A tyrosine on an exposed β-strand, with lysines and a short loop nearby, marks the binding site on the target, a secretion system C-terminal sorting domain-containing protein from Flavobacteriia. The binder is a nanobody, numbered sequentially along its chain. All structures and binding effects described here are computed, and however plausible they look, none has been measured.

Target sequence: MFESTVGSTLATNDFNTPEMGISFYPNPIQKDLNLQSTAIELSKNVTYYISDTTGKIVKKGNVKNKTIDVENLNSGVYFIHLNIDGKKQNFKFIKN

Starting nanobody: QVQLVESGGGLVQAGGSLRLSCTASGYTSGIGIMAWYRQAPGKERELVAAIDRGGDTFYADSVKGRFTISRDNTKNTVSLQMDSLKPEDTAVYYCNAGRFSSPSLKMYDFWGQGTQVTVSS

Here is the predicted structure of the unmutated complex.
């Protein structure tokens, strides 16, 4: 198979405009990844995991106060995988 | 380049168990995260569980304590043991693998065809 198996689309992790109007700032990030949404339900059950470029899960948990503390991550490129009330959102970010 | 083939779906009564399996083949170099997603009718696909090459895991809150993801790196196989199944677990379950491309700094997702899990009350 080319880049996908059945029905799969190429999922670059540059999700500049998430489907639920969710974005994050800053990028690059030094301390806190701040979630921002035009939808009002970001305070609901939001879980996440973060992976590095080798595919290792380096941080996971529940989002608290619309933020995720990434201060302890080494500088580099990371991918955050969000589960928001059953809906998937994925972003690439840069840690300084 | 990567093919993912799921198995183990089926019909089961509430409280029962199923074990899903997924094997990656083809160009599997660079696959780091393997995961299970599910999609119920009329809903968006949601992450169920993920596992990295070292065995660290993530679970959605709705399945913690009932589902167990595991991985065999020598066979490129990921499995999902599903215990204490509930009607709300009814969905098509999809295997997912992420491969990182260092030249493009992109993560490419590969998806299986899906396997139906139906939990009757």
């Amino acid at each position: 198979m080319f880049e996908s198996t059945v029905g799969s689309t190429l999922a670059t992790n540059d999700f500049n405009t998430p489907e639920m109007g969710i974005s994050f700032y800053p990028n690059p990030i030094q301390k806190d990844l701040n979630l921002q949404s035009t939808a009002i339900e970001l305070s609901k059950n939001v879980t996440y995991y973060i992976s590095d470029t080798t595919g290792k899960i380096v941080k996971k948990g529940n989002v608290k106060n619309k933020t995720i503390d990434v201060e302890n991550l080494n500088s580099g490129v990371y991918f955050i995988h969000l589960n928001i009330d059953g809906k998937k959102q994925n972003f690439k970010f840069i840690k300084n | 380049q990567v093919q993912l083939v799921e198995s183990g779906g089926g019909l089961v009564q509430a409280g029962g168990s199923l074990r899903l399996s997924c094997t990656a083949s083809g160009y599997t170099s660079g696959i780091g995260i393997m995961a299970w997603y599910r999609q119920a009718p009329g809903k968006e696909r949601e992450l169920v569980a993920a596992i990295d090459r070292g065995g660290d895991t993530f679970y959605a809150d709705s399945v913690k304590g009932r589902f167990t993801i595991s991985r065999d790196n020598t066979k490129n196989t990921v499995s999902l043991q599903m215990d204490s199944l509930k009607p709300e677990d009814t969905a098509v379950y999809y295997c997912n693998a992420g491969r990182f491309s260092s030249p493009s700094l992109k993560m490419y997702d590969f998806w299986g065809q899906g396997t139906q899990v139906t939990v009757s009350s």

In the starting model, binder I33, L47, A50 and F58 gather around that tyrosine, target Y49. In CDR2, binder D52 hydrogen-bonds to the backbone of target I57, and the backbone of binder T57 bonds to target K60. In CDR3, binder F100 and M107 rest against target F79. Each mutant is built on the current lead, initially this design, and compared with it. All changes are to the binder.

## Mutant 1: Y108R

Y108R is flagged for a possible affinity gain. The CDR3 tyrosine only grazes target A11, and the arginine finds no lasting partner. The pose shifts, and binder Q113 leaves target V6. These contacts do not explain the gain, but the mutant becomes the current lead.

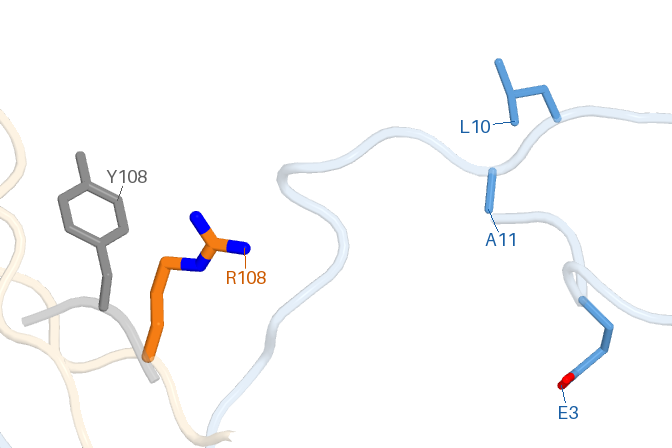
Y108R near target E3, L10 and A11, with the old side chain in gray, the new one in orange and target residues in blue. These views use one predicted model apiece and draw its polar contacts as dashes; the text counts only contacts that most of the models share.

## Mutant 2: I33F/T57I

For binding to the target, I33F/T57I is predicted to be very harmful. In the lead, binder I33 of CDR1 fits against target Y49, S51, G55 and I57, while binder T57 bonds to target K60 through its backbone. The mutant cannot be placed reliably. A phenyl ring may crowd the space around position 33, though the two changes cannot be separated.

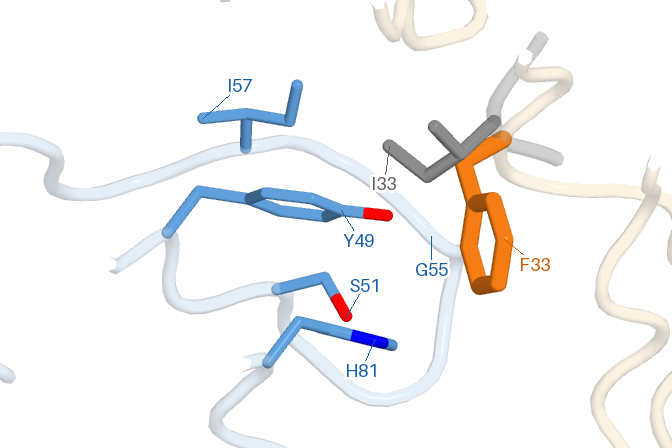
I33F beside target Y49, S51, G55 and I57.

## Mutant 3: D56S/F100Q

With D56S/F100Q, the modelled complex seems far more loosely bound, and no dependable pose emerges. Binder D56 only brushes target I57, whereas binder F100 lies against target T53 and F79. Losing the aromatic ring is a plausible cause, but the loss of charge at position 56 may also matter.

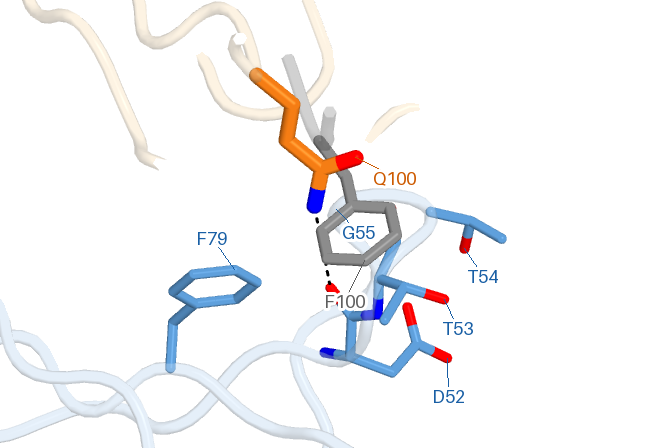
F100Q beside target T53, T54, G55 and F79.

## Mutant 4: D52L

D52L is flagged for a possible large affinity loss. Binder D52 sits against target K56 and I57 and hydrogen-bonds to the I57 backbone. Leucine is similar in shape, but its side chain has neither charge nor hydrogen-bonding atoms. The binding mode becomes uncertain, suggesting that this spot needs the carboxylate.

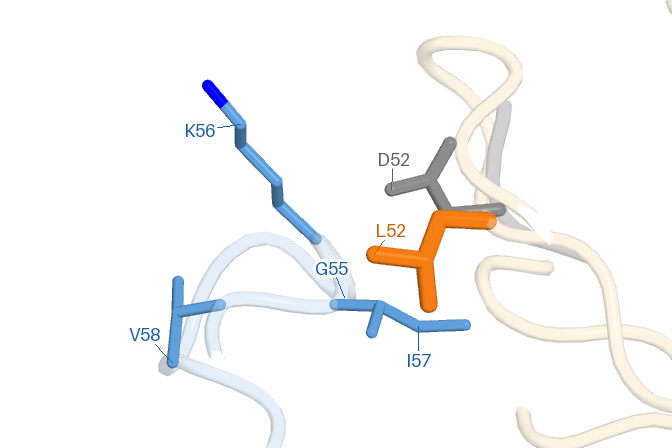
D52L laid onto the earlier pose, near target G55, K56 and I57.

## Mutant 5: D52F/F58R

D52F/F58R is predicted to be very harmful to binding and yields no trustworthy placement. It again removes the aspartate that bonds to the target I57 backbone. It also puts a positive charge where binder F58 covers target T47, Y48 and Y49, close to target K60. Either change could be responsible.

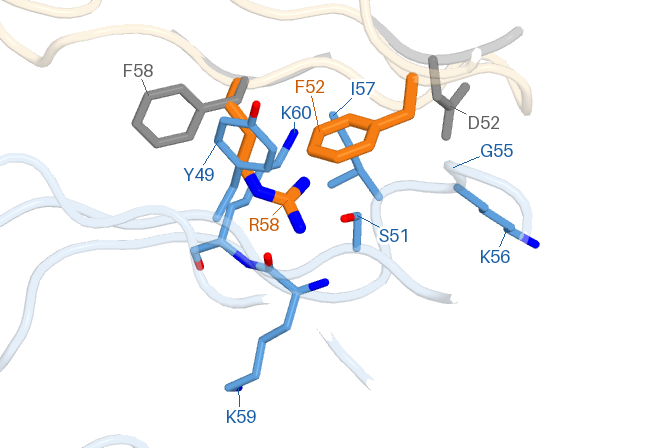
D52F/F58R laid onto the earlier pose, near target Y49, K56, I57 and K60.

## Mutant 6: M107F

With M107F, the predicted complex seems much looser, and its geometry is left in doubt. Binder M107 leans on target F79. Phenylalanine is also hydrophobic, so the difficulty is probably shape: a flexible methionine can settle where a broad, rigid ring cannot.

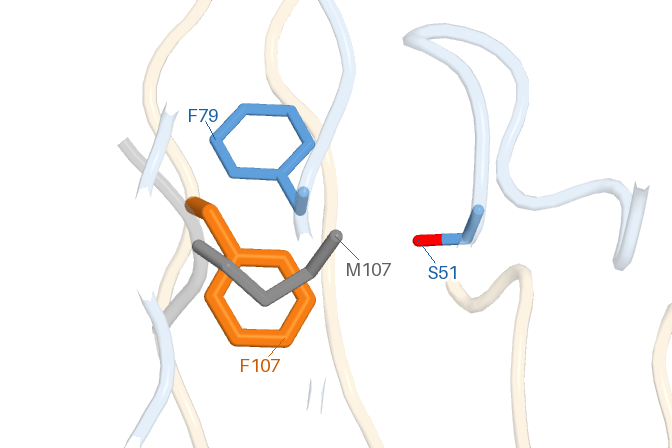
M107F laid onto the earlier pose, near target S51 and F79.

## Mutant 7: F58L/G98E

F58L/G98E is flagged for a possible large affinity gain. Binder L58 keeps the phenylalanine's contacts with target T47 and Y49, and exchanges target Y48 for K60. In CDR3, G98 has no stable contact, whereas E98 lies against target Y49, H81 and K88, hydrogen-bonding to the first two and forming a salt bridge with the lysine.

The pose shifts. Binder framework residues Y37 and R45 reach target N83, and binder E44 reaches target D85, while binder I33 leaves target S51 and binder A50 leaves target Y49. A carboxylate suits this cluster of hydrogen-bond donors and positive charge, although neither change is tested alone. Both are carried forward in the current lead.

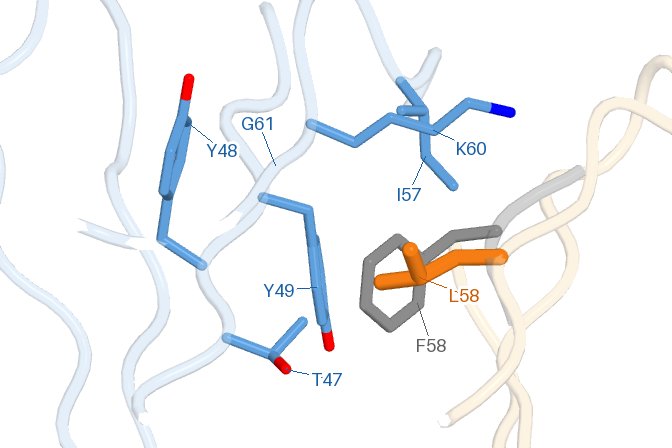
F58L beside target T47, Y48, Y49 and K60.

## Mutant 8: G32K/D109G

For target binding, G32K/D109G is expected to be very harmful. Binder G32 in CDR1 makes only a glancing contact with target G55, but binder D109 in CDR3 forms a salt bridge with target K88 and a hydrogen bond with target N90. Glycine can supply neither, and the mutant has no reliable pose. The added lysine may share the blame.

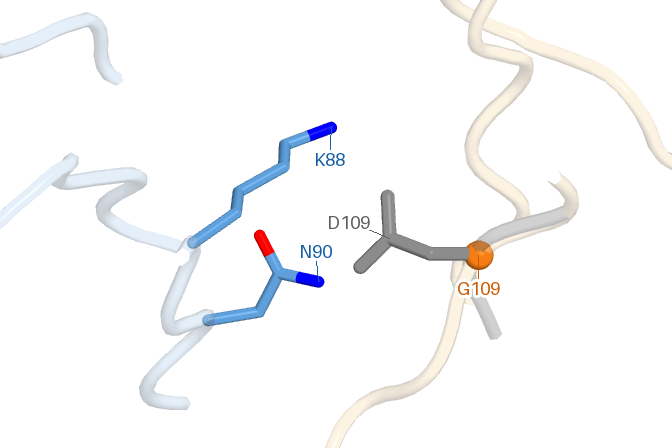
D109G laid onto the earlier pose, near target K88 and N90.

## Mutant 9: D109R

With D109R, the computed complex seems far more weakly held, and no convincing arrangement is found. The change replaces the salt-bridge partner of target K88 with a bulky residue of like charge. Lost attraction and added repulsion are the likely reasons.

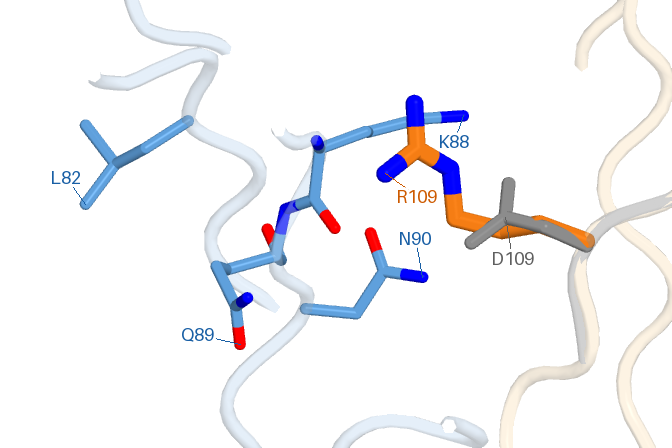
D109R laid onto the earlier pose, near target K88, Q89 and N90.

## Mutant 10: D52Q

D52Q is flagged for a possible large drop in affinity, with the docking left uncertain. Glutamine can form hydrogen bonds, but it is neutral and one carbon longer than aspartate. Polarity alone thus appears insufficient beside target K56 and the target I57 backbone; reach, charge or both seem to count.

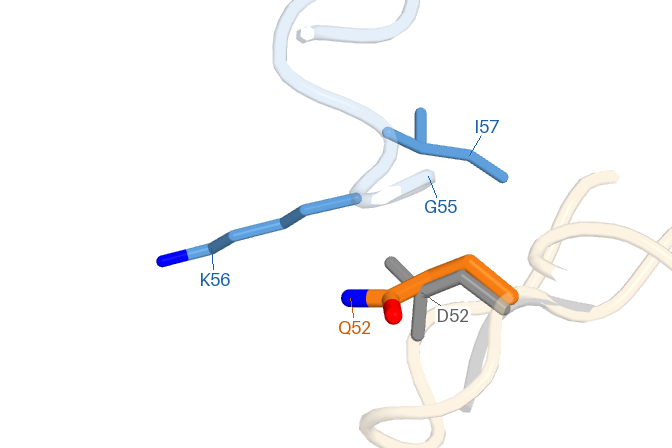
D52Q laid onto the earlier pose, near target G55, K56 and I57.

## Mutant 11: L58D

L58D is predicted to be harmful to binding. Binder L58 touches target T47, Y49 and K60, and the aspartate retains only K60, without a salt bridge. The pose shifts, binder Y37 leaves target N83, and binder N96 and E98 no longer press against target K88. Nonpolar cover for target Y49 appears more useful here than a negative charge near the lysine.

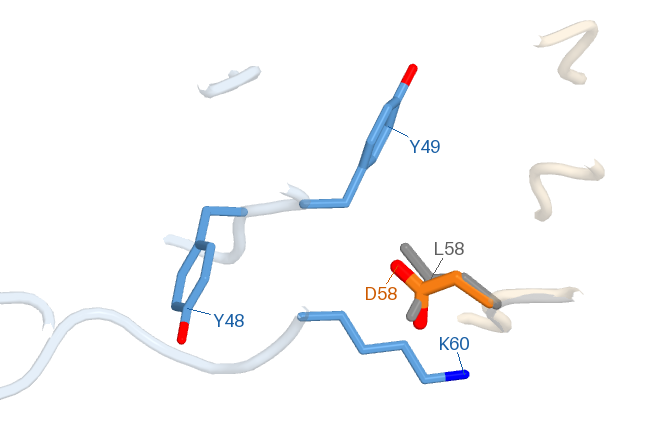
L58D near target Y48, Y49 and K60, with the old binder laid onto the new pose.

## Mutant 12: I33R/D52N

With I33R/D52N, the modelled complex seems much more loosely bound and lacks a credible pose. Arginine brings a long, charged side chain into the space where binder I33 meets target Y49, G55 and I57. Asparagine keeps the size of binder D52 but drops its charge next to target K56. The contribution of each is unresolved.

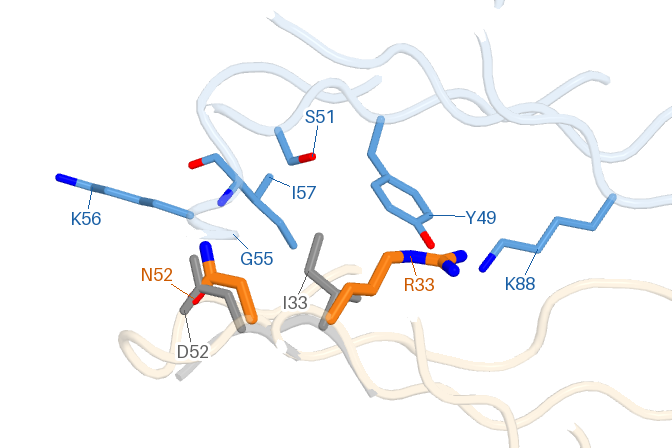
I33R/D52N laid onto the earlier pose, near target Y49, G55, K56 and I57.

## Mutant 13: G32R

G32R is flagged for a possible large affinity loss. Where the glycine skims target G55, the arginine rests on it and hydrogen-bonds to the backbone of target T54. Elsewhere, binder L58 loses target T47, and binder N96 loses its close fit with target K88. These modest differences hardly account for so large a loss. CDR1 may depend on the small size or backbone freedom of glycine.

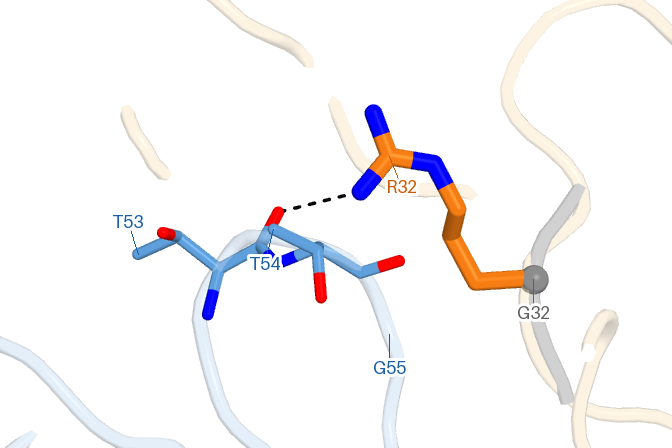
G32R near target T53, T54 and G55, with the old binder laid onto the new pose.

## Mutant 14: D52W/L105R

For binding, D52W/L105R is predicted to be severely harmful, leaving the nanobody without a well-defined position. Tryptophan replaces the small aspartate at the target I57 backbone, and arginine replaces a CDR3 leucine that lightly touches target F79 and K92. Earlier results at position 52 could explain the loss, so little is learned about position 105.

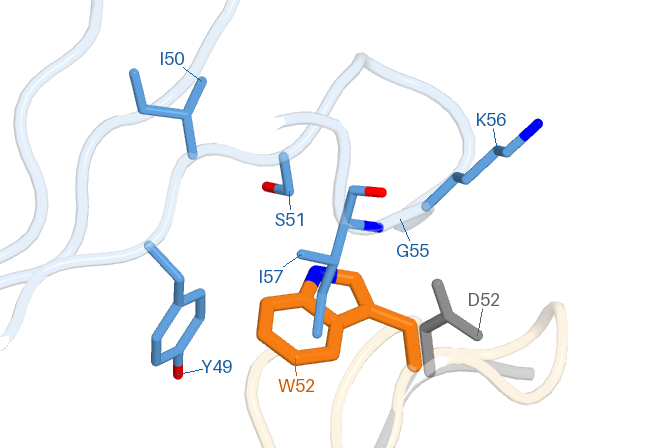
D52W laid onto the earlier pose, near target S51, G55, K56 and I57.

## Mutant 15: F100D

With F100D, the predicted complex seems far looser, and the pose cannot be trusted. The change removes the ring that lies against target T53 and F79. A short carboxylate covers that surface poorly and is costly to bury, which suggests that the position needs aromatic or hydrophobic bulk.

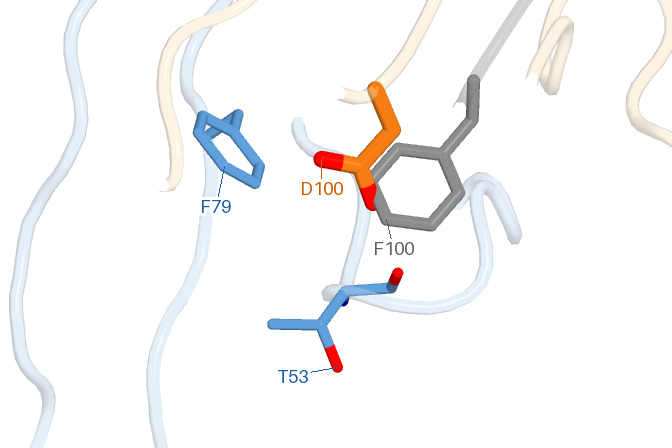
F100D beside target T53 and F79.

## Mutant 16: G32R/F100Y

G32R/F100Y is flagged for a possible steep fall in affinity. Binder R32 lies against target T54 and G55. Binder Y100 keeps target F79, exchanges target T53 for G55 and hydrogen-bonds to target S51. In the shifted pose, binder L58 trades target T47 for I57, binder Y37 leaves target N83, and binder N96 eases away from target K88. G32R alone already gives a large predicted loss, so the tyrosine cannot be judged from this pair.

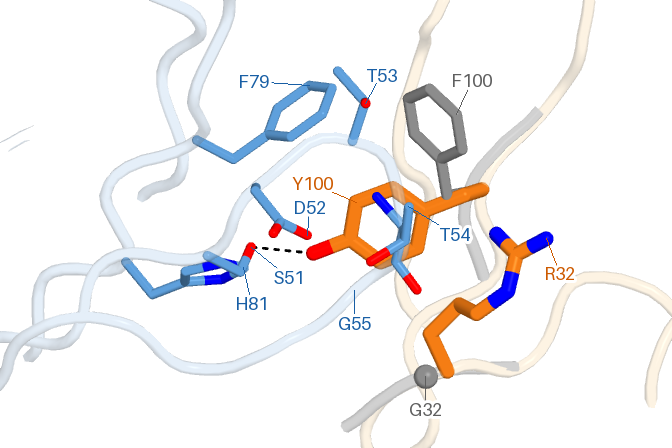
G32R/F100Y beside target S51, T54, G55 and F79.

## Mutant 17: D109E

For binding to the target, D109E is predicted to be inconsequential. Glutamate preserves the salt bridge with target K88 but loses the hydrogen bond to target N90. Binder F100 and L105 gain contacts with the target's T53 to G55 loop, while binder N96 and E98 loosen around target K88 and binder M107 leaves target H81. Charge appears to matter more than length at position 109. The current lead keeps its aspartate.

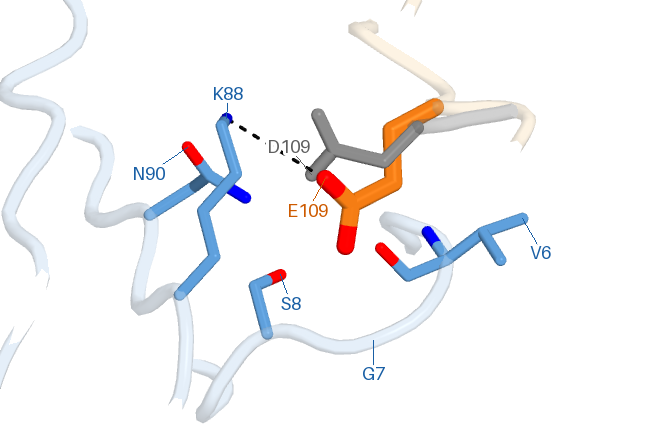
D109E beside target K88 and N90.

## Mutant 18: K106D

With K106D, the modelled complex seems about as tightly bound. The CDR3 lysine has only a faint contact with target F79, whereas the aspartate forms a salt bridge with target K92. The pose shifts, and the backbone of binder L105 also bonds to target K92. The new ion pair may do little more than repay the cost of displacing water, and the change is not kept.

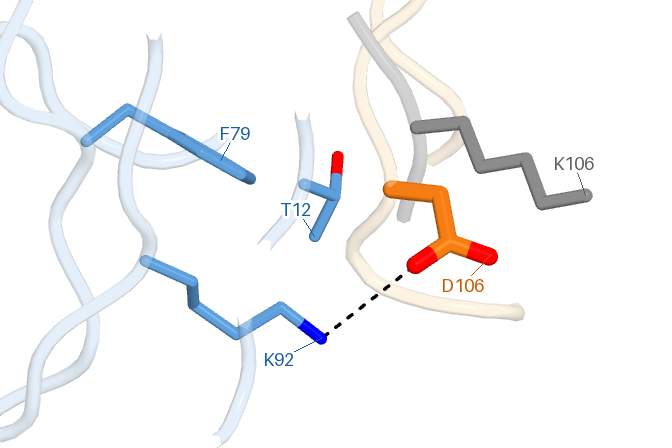
K106D near target T12, F79 and K92.

## Mutant 19: F100Y

F100Y is flagged for a possible affinity gain. The tyrosine keeps the phenylalanine's contacts with target T53 and F79, extends over target S51, T54 and G55, and hydrogen-bonds to target S51 and H81. Binder L105 gains a contact with target T53 and a backbone bond to target K92, while binder Y37, N96 and E98 lose some packing against target N83, K88 and H81, respectively.

The hydroxyl appears to satisfy polar groups at the edge of a surface that the ring already covers. The change is kept, and its benefit here points to G32R as the liability in mutant 16.

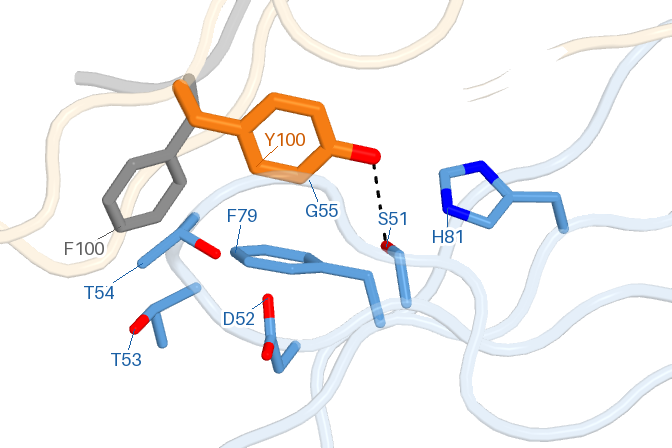
F100Y beside target S51, T53, G55, F79 and H81.

## What the predictions favor

The best design overall carries F58L/G98E/F100Y/Y108R. It is predicted to bind far better than the starting nanobody, and its interface is modelled with confidence.

Final nanobody: QVQLVESGGGLVQAGGSLRLSCTASGYTSGIGIMAWYRQAPGKERELVAAIDRGGDTLYADSVKGRFTISRDNTKNTVSLQMDSLKPEDTAVYYCNAERYSSPSLKMRDFWGQGTQVTVSS

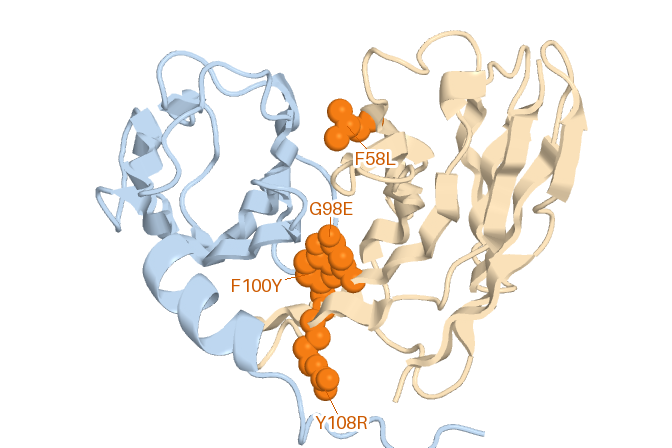
The final complex, with the target in pale blue, the binder in pale orange and the side chains that differ from the start as orange spheres.

The predictions favor nonpolar side chains around target Y49, supplied by binder I33, L47 and L58. At target F79, they favor a flexible methionine at binder position 107 and an aromatic ring at 100, preferably a tyrosine that also bonds to target S51 and H81.

Well-placed acids complete the interface. Binder D52 holds the target I57 backbone, and no tested replacement is tolerated. Binder E98 links target Y49, H81 and K88, though its benefit is seen only together with L58. Either aspartate or glutamate at binder position 109 pairs with target K88. Binder R108 is favored too, without an evident contact to explain it.

The changes to avoid, on these predictions, are arginine at binder positions 32 and 109, aspartate at 58 and 100, phenylalanine at 107, and loss of the aspartate at 52. Acids appear useful only in particular places: an extra salt bridge to target K92 brings no clear computed gain, and an acid in place of a nonpolar side chain at target Y49 or F79 weakens predicted binding.